How does a small protein hold a surface where strand backbone, greasy side chains and acidic groups lie close together? Each calls for a different partner, and any polar group that gives up its water needs compensation. The target here is a DUF1488 domain-containing protein, and the binder is a nanobody.

Target sequence: MSVYVDEGFRPCVTECATVAFRVCCDDRAQIFEVSAEALVTYCGAASKRKQDLLVAFEDAQLEILSVAAQKWTFRPTEPVRLGLDEFRMVRH

Starting nanobody: EVQLVESGGGLVQPGRSLTLSCAASGFTGIIDAMGWYRQAPGKQRELVAAIGGETTLYADSVKGRFTISRDNAKNSIYLQMNSLRPEDTALYYCAALGLALNYKYWGQGTQVTVSS

The predicted pose of the binder on its target:
């Protein structure tokens, strides 16, 4: 399966302190949200400040997309959340 | 000891092609994912392409032009870069991820320069 991070949806920090991004596969798309806690704990974010979260998101995309692969769904009714539990589970 | 060795970079004209290679050695566990990042001067490093399990992923800016592939027997990945543009100019890094041991490893990087 070949997927793309959608440049038309720029990664952004949400009001719930997550980084949202969109992945496309064929004619389907899924929004994911990575929690600030996961970015600090597993992705090297220096703090929960917006810029620090975005920097960590960009640098740790290999990790983030590996976790997202365990939760791929193309049901666009709501974002899929990737939090501490999701990151912890793939490390076991 | 774990090593990632990149090769294949160089100077090319726009519209041409290059193939990057990355060989991994010294891993004692499973490599869960490998990928290519790039960093242009003054910009943050960005993921270009990744391969893990049966899934490949690409940055939108390179889809249709770049193809990542893997040779499991050699613990190597490749990046075929077609239709190169000046904005593809960057230092390209191989990265490898071992989730069970919580390790991420980087190569030294190989320079790709696309210029007339």
């Amino acid at each position: 399966m070949s997927v793309y991070v959608d440049e038309g949806f720029r990664p952004c920090v949400t009001e719930c302190a997550t980084v949202a991004f969109r992945v496309c596969c064929d004619d389907r798309a899924q929004i994911f949200e990575v929690s600030a806690e996961a970015l600090v704990t597993y992705c090297g974010a220096a703090s929960k400040r917006k810029q620090d979260l975005l920097v960590a998101f960009e640098d740790a995309q290999l990790e983030i997309l590996s976790v997202a692969a365990q939760k791929w769904t193309f049901r666009p009714t709501e974002p899929v959340r990737l939090g501490l539990d999701e990151f912890r589970m793939v490390r076991h | 000891e774990v090593q990632l060795v990149e090769s294949g970079g160089g100077l090319v004209q726009p519209g041409r092609s290059l193939t990057l290679s990355c060989a991994a050695s010294g891993f004692t566990g499973i490599i869960d994912a490998m990928g290519w990042y790039r960093q242009a001067p003054g910009k943050q490093r960005e993921l270009v392409a990744a391969i893990g399990g049966e899934t490949t992923l690409y940055a939108d800016s390179v889809k249709g032009r770049f193809t990542i592939s893997r040779d499991n027997a050699k613990n190597s990945i490749y990046l075929q870069m077609n239709s190169l543009r000046p904005e593809d100019t960057a230092l390209y890094y191989c990265a490898a991820l071992g989730l069970a041991l919580n390790y991420k490893y980087w190569g030294q990087g190989t320079q790709v320069t696309v210029s007339s």

All structures and binding effects here are inferred by computation, not observed. Numbering is sequential along each chain, not by an antibody scheme. Each round alters the incumbent, the best design so far.

## Round 1

Q: What does L57→V + A100→V, in the binder loops CDR2 and CDR3, do?

A: The modelled interface improves greatly, and this variant becomes the incumbent. The start had no reliable placement, whereas V57 now rests against the target's V3, L65 and W72. V100 makes no lasting contact. A compact side chain fitting that hydrophobic patch is the likelier explanation, but neither replacement is tested alone.

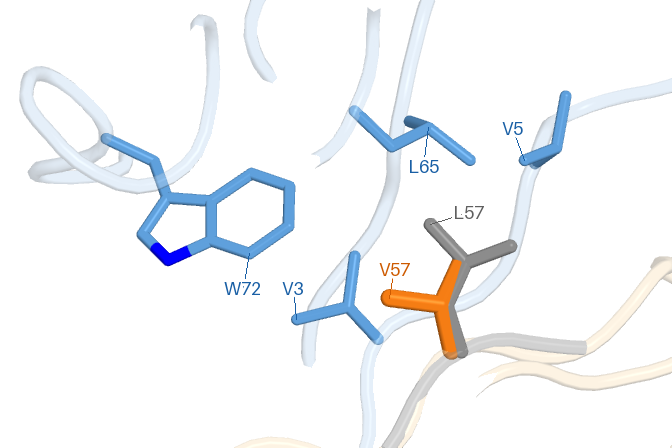
L57→V near target V3, V5, L65 and W72, with the old side chain gray, the new one orange and target residues blue. Only one of the repeated predictions is pictured each time, with dashes for its possible hydrogen bonds; the text follows the consensus of the predictions, so the two can differ.

## Round 2

Q: How does E54→L + A95→S, in CDR2 and CDR3, fare?

A: Predicted binding is sharply reduced. E54 made a backbone hydrogen bond with target M1, and A95 grazed target L62; the variant has no dependable pose. Leucine could make the same backbone bond, so these contacts do not explain the loss.

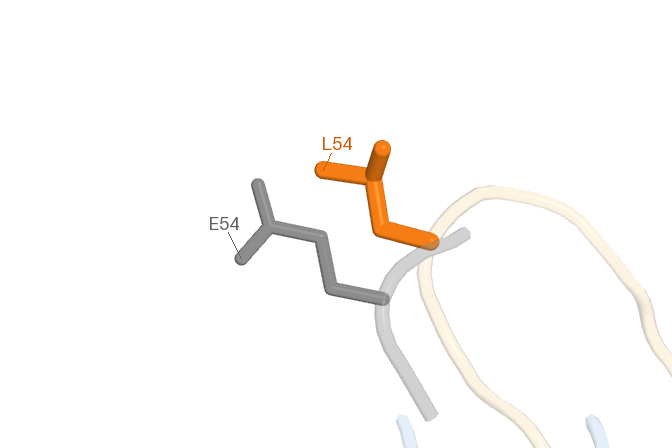
E54→L, with no target residue near enough to draw.

## Round 3

Q: What follows from L97→T in CDR3?

A: The variant is inferior by the score. Threonine still lies against target L62 and E63, but being smaller and more polar, it probably covers them less well. Elsewhere, binder Q44 leaves target V55 and binder S61 loses a hydrogen bond to target E7. New contacts, from binder D60 to E7 and binder L99 to E63, apparently do not compensate.

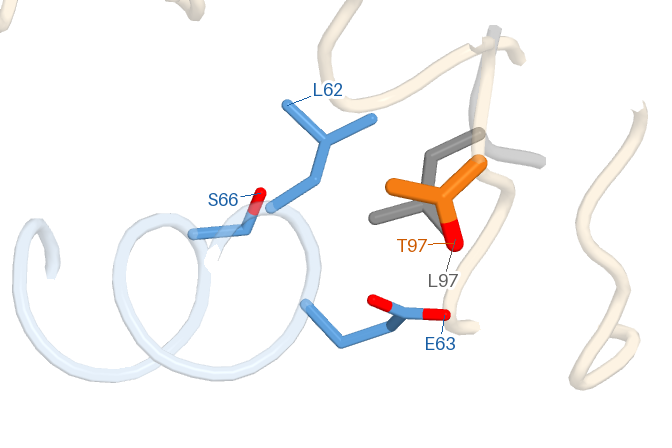
L97→T beside target L62, E63 and S66.

## Round 4

Q: What is the effect of M34→Y + A50→W, in CDR1 and CDR2?

A: It is a large predicted loss. Both original residues only brushed target L62, and the variant cannot be placed with confidence. Two aromatic rings may overcrowd the space around that leucine, though either could be responsible.

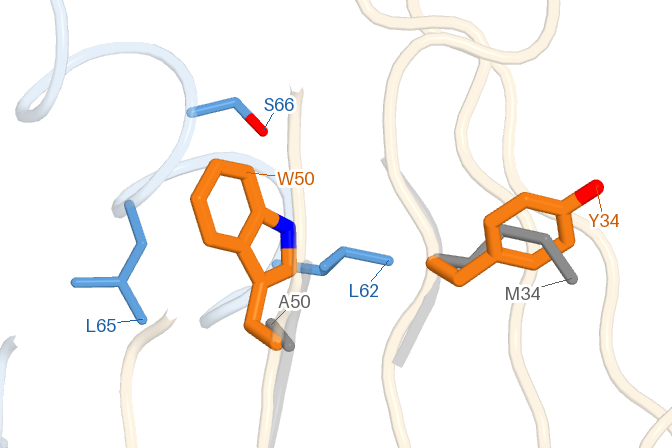
M34→Y + A50→W laid onto the incumbent's pose, with target L62, L65 and S66.

## Round 5

Q: How does L97→V + L99→K, both in CDR3, compare?

A: It is far inferior by the score. V97 keeps contact with target L62 and E63, but K99 scarcely reaches target V90 and R91, against which L99 packed. Binder D32 gains a hydrogen bond to target S66 and binder N102 meets E63 and R91, while binder Q44 leaves target V55. Reduced nonpolar coverage and a positive charge near R91 may both contribute.

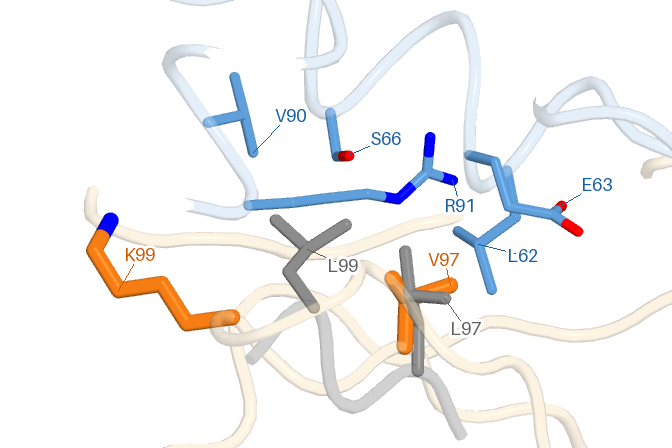
L97→V + L99→K with target L62, E63, S66, V90 and R91.

## Round 6

Q: What happens with L97→K alone?

A: The modelled interface deteriorates badly. Leucine's packing on target L62 and E63 gives way to an uncertain pose. Lysine could in principle pair with E63, but the position seems to value nonpolar contact more.

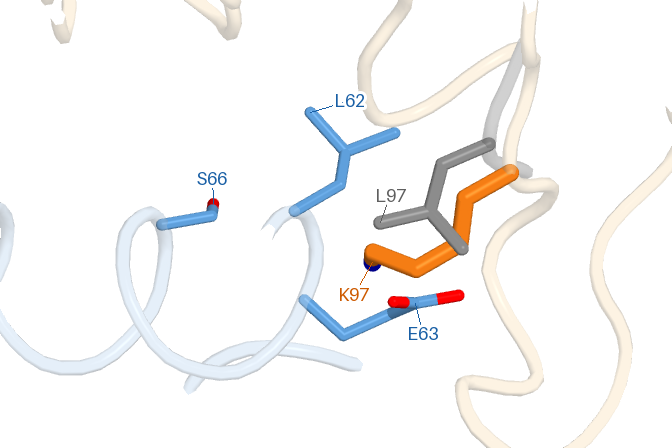
L97→K near target L62, E63 and S66.

## Round 7

Q: What does K104→Y in CDR3 bring?

A: It is predicted to be very harmful. K104 lay along target E63, formed a salt bridge with it and hydrogen-bonded to the backbone of target D59. Tyrosine lacks the charge for that arrangement, which plausibly explains why no convincing complex emerges.

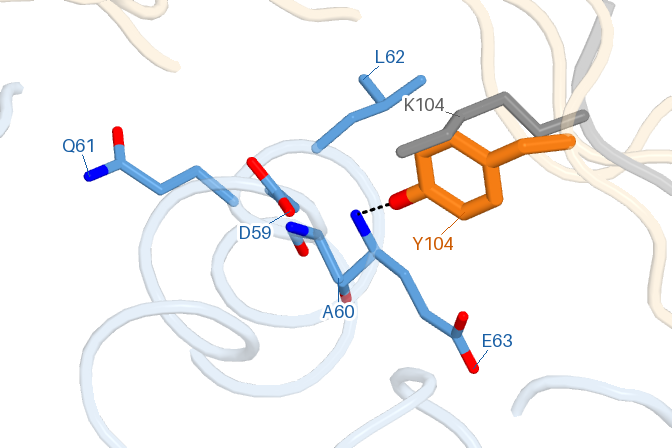
K104→Y with target D59, A60, Q61, L62 and E63.

## Round 8

Q: How does Y58→M in CDR2 turn out?

A: Predicted binding is reduced. Methionine keeps the backbone hydrogen bonds to target V3 and V5 but loses tyrosine's packing on target S2 and Y4. Binder D60 also loses its backbone bond to V5. The ring probably steadies the pairing between the two strands.

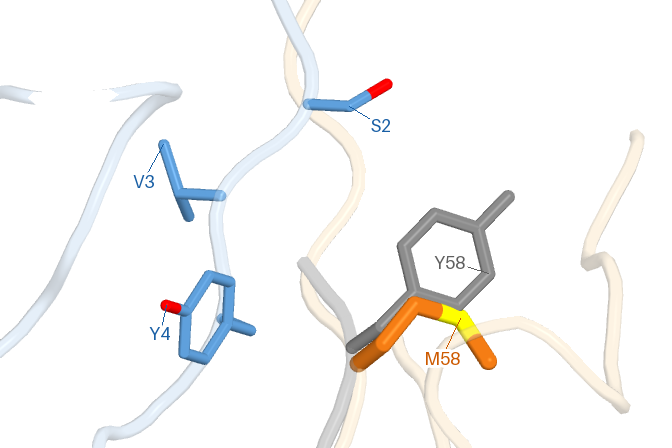
Y58→M beside target S2, V3 and Y4.

## Round 9

Q: And the neighboring replacement, A59→H?

A: The predicted loss is large. Alanine lightly touched target Y4, V5 and E7, whereas histidine presses on E7. Binder S61 loses its hydrogen bonds to E7, and binder D60 takes over from binder E46 as a nearby like charge. The added bulk appears to upset this polar network.

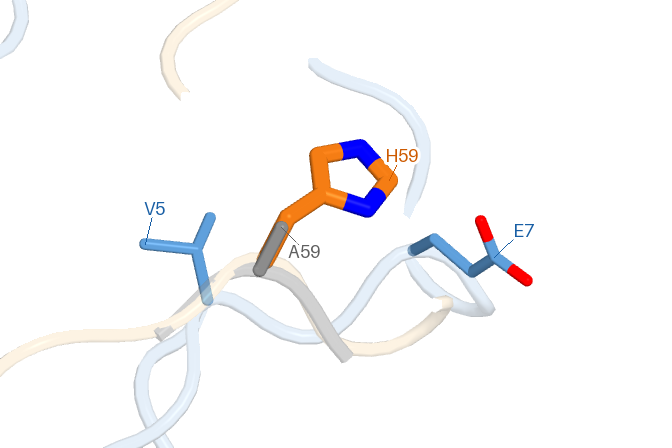
A59→H near target V5 and E7.

## Round 10

Q: What comes of V57→W + A96→R, in CDR2 and CDR3?

A: The modelled interface deteriorates severely, leaving no trustworthy pose. V57 fitted against target V3, L65 and W72, while A96 had no consistent contact. Tryptophan may be too large for that patch, but the arginine could also be disruptive.

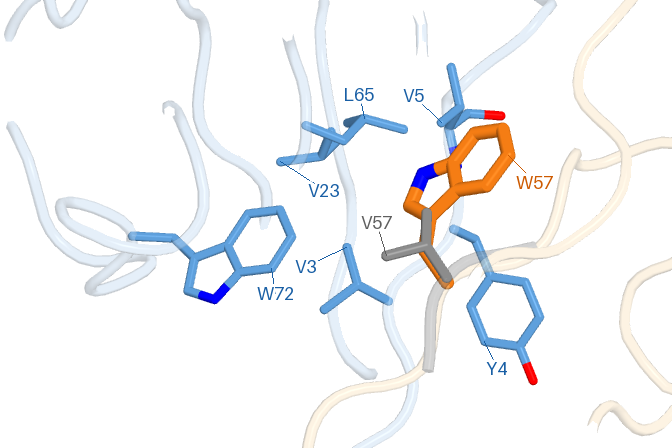
V57→W laid onto the incumbent's pose, with target V3, Y4, V5, V23, L65 and W72.

## Round 11

Q: Where does L97→Y + V100→I, in CDR3, rank?

A: It is much inferior by the score, and its placement is unresolved. L97 covered target L62 and E63, while V100 had no stable partner. A poorly fitting tyrosine is therefore the natural suspect, although it is not isolated.

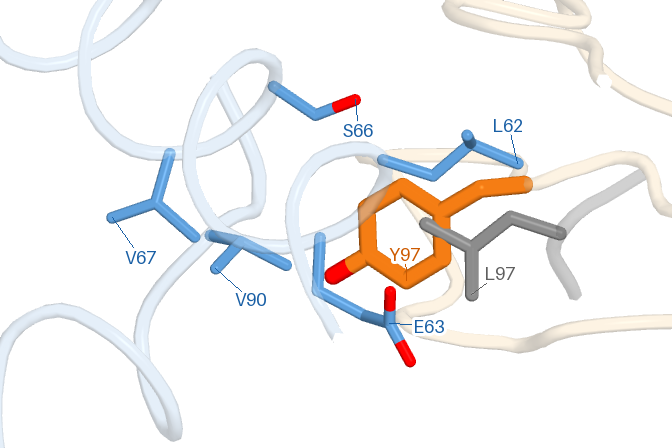
L97→Y with target L62, E63, S66, V67 and V90.

## Round 12

Q: What does L99→D in CDR3 do?

A: Predicted binding is greatly reduced. Leucine leaned on target V90 and R91; with aspartate, the nanobody finds no clear pose. Any attraction to R91 seems outweighed by lost nonpolar contact and the cost of stripping water from a carboxylate.

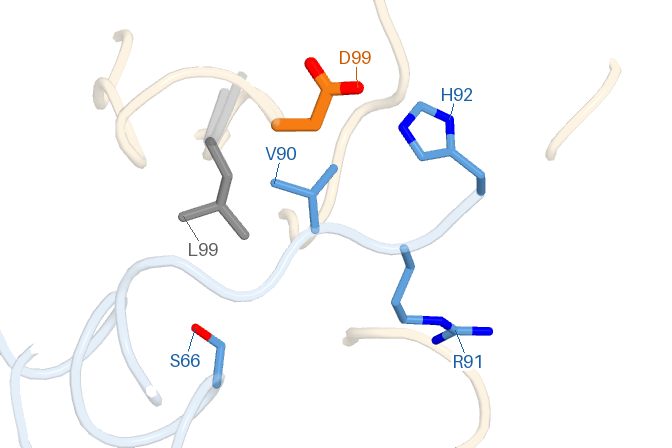
L99→D near target S66, V90, R91 and H92.

## Round 13

Q: How does A33→H in CDR1 fare?

A: It is predicted to be strongly harmful. Alanine's methyl group sat directly against target L62, and the variant has no reliable placement. There is probably no room for a polar ring.

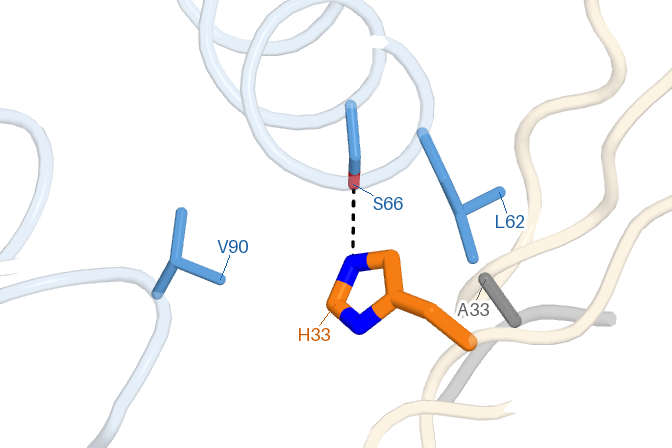
A33→H beside target L62, S66 and V90.

## Round 14

Q: What results from E54→K + L97→Q, in CDR2 and CDR3?

A: A large predicted loss results. E54 bonded through its backbone to target M1, and L97 lay on target L62 and E63; the new pose is too uncertain to assign contacts. A polar residue at 97 fits the earlier losses there, but the charge reversal at 54 may matter too.

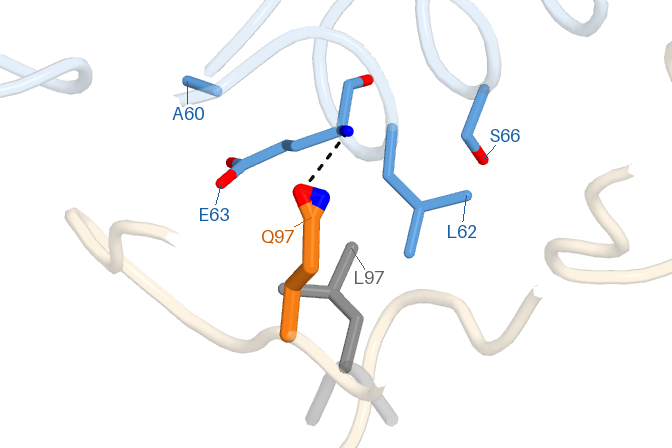
L97→Q with target A60, L62, E63 and S66.

## Round 15

Q: What about Y58→L + L97→N, in the same two loops?

A: The modelled interface deteriorates markedly, with no settled pose. The pair removes the ring that covered target S2 and Y4 and the leucine that covered target L62 and E63. Single replacements suggest both positions are sensitive, so the costs may combine.

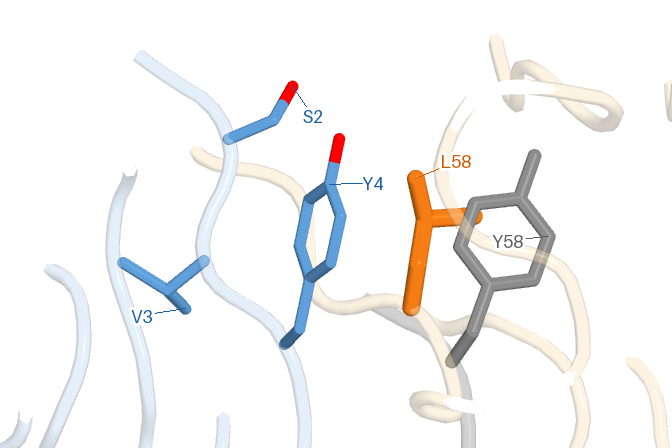
Y58→L near target S2, V3 and Y4.

## Round 16

Q: What is the effect of G52→I in CDR2?

A: Predicted binding is improved, and the variant becomes the incumbent. Glycine had no persistent contact, while isoleucine reaches target L65 and S66. Binder T55 now packs against target M1 and V3, and binder D60 gains a backbone hydrogen bond to target E7. These additions seem to outweigh three lost contacts: binder R45's salt bridge with target D59, binder E54's backbone bond with M1, and binder L99's packing on target V90.

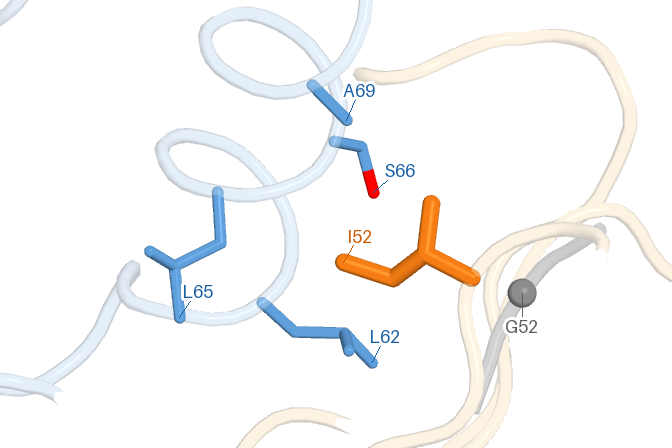
G52→I with target L62, L65, S66 and A69.

## The design and its target

The best design overall carries G52→I + L57→V + A100→V. It is far superior to the start by the score, and its interface is predicted with confidence.

Final nanobody: EVQLVESGGGLVQPGRSLTLSCAASGFTGIIDAMGWYRQAPGKQRELVAAIIGETTVYADSVKGRFTISRDNAKNSIYLQMNSLRPEDTALYYCAALGLVLNYKYWGQGTQVTVSS

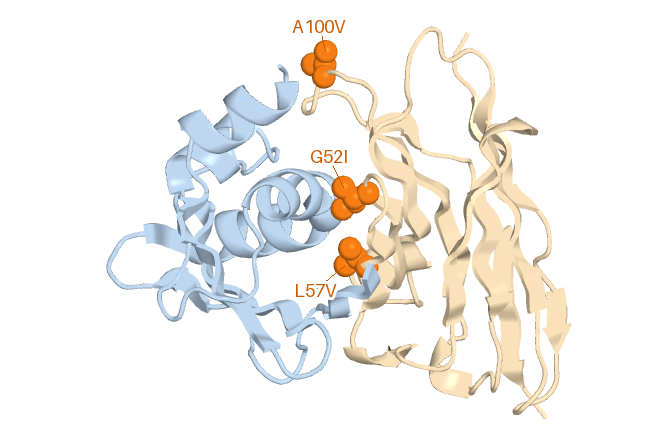
The whole final complex, with the target pale blue, the binder pale orange and side chains that differ from the start as orange spheres.

The predictions favor a binder that pairs with the target's first strand and covers the neighboring helix. Binder T56, Y58 and D60 supply backbone hydrogen bonds along target M1, V3 and V5, with tyrosine preferred at 58 to lie on target Y4. Moderately sized hydrophobic residues suit the region around target L65: isoleucine at 52 and, probably, valine at 57.

Around target L62 and E63, the models favor alanine at binder position 33, leucine at 97 and a positively charged lysine at 104. The framework also contributes, with binder Y37 and Q44 hydrogen-bonding to the helix backbone and binder S61 to target E7. Leucine is preferred to the charged residues tried at 99, although it is not among the final steady contacts.

The predictions argue against bulk at 33 or 59, polar or charged side chains at 97, and removing the ring at 58 or the charge at 104. Large aromatics at 34, 50 and 57 also look unfavorable, though that evidence comes only from paired replacements.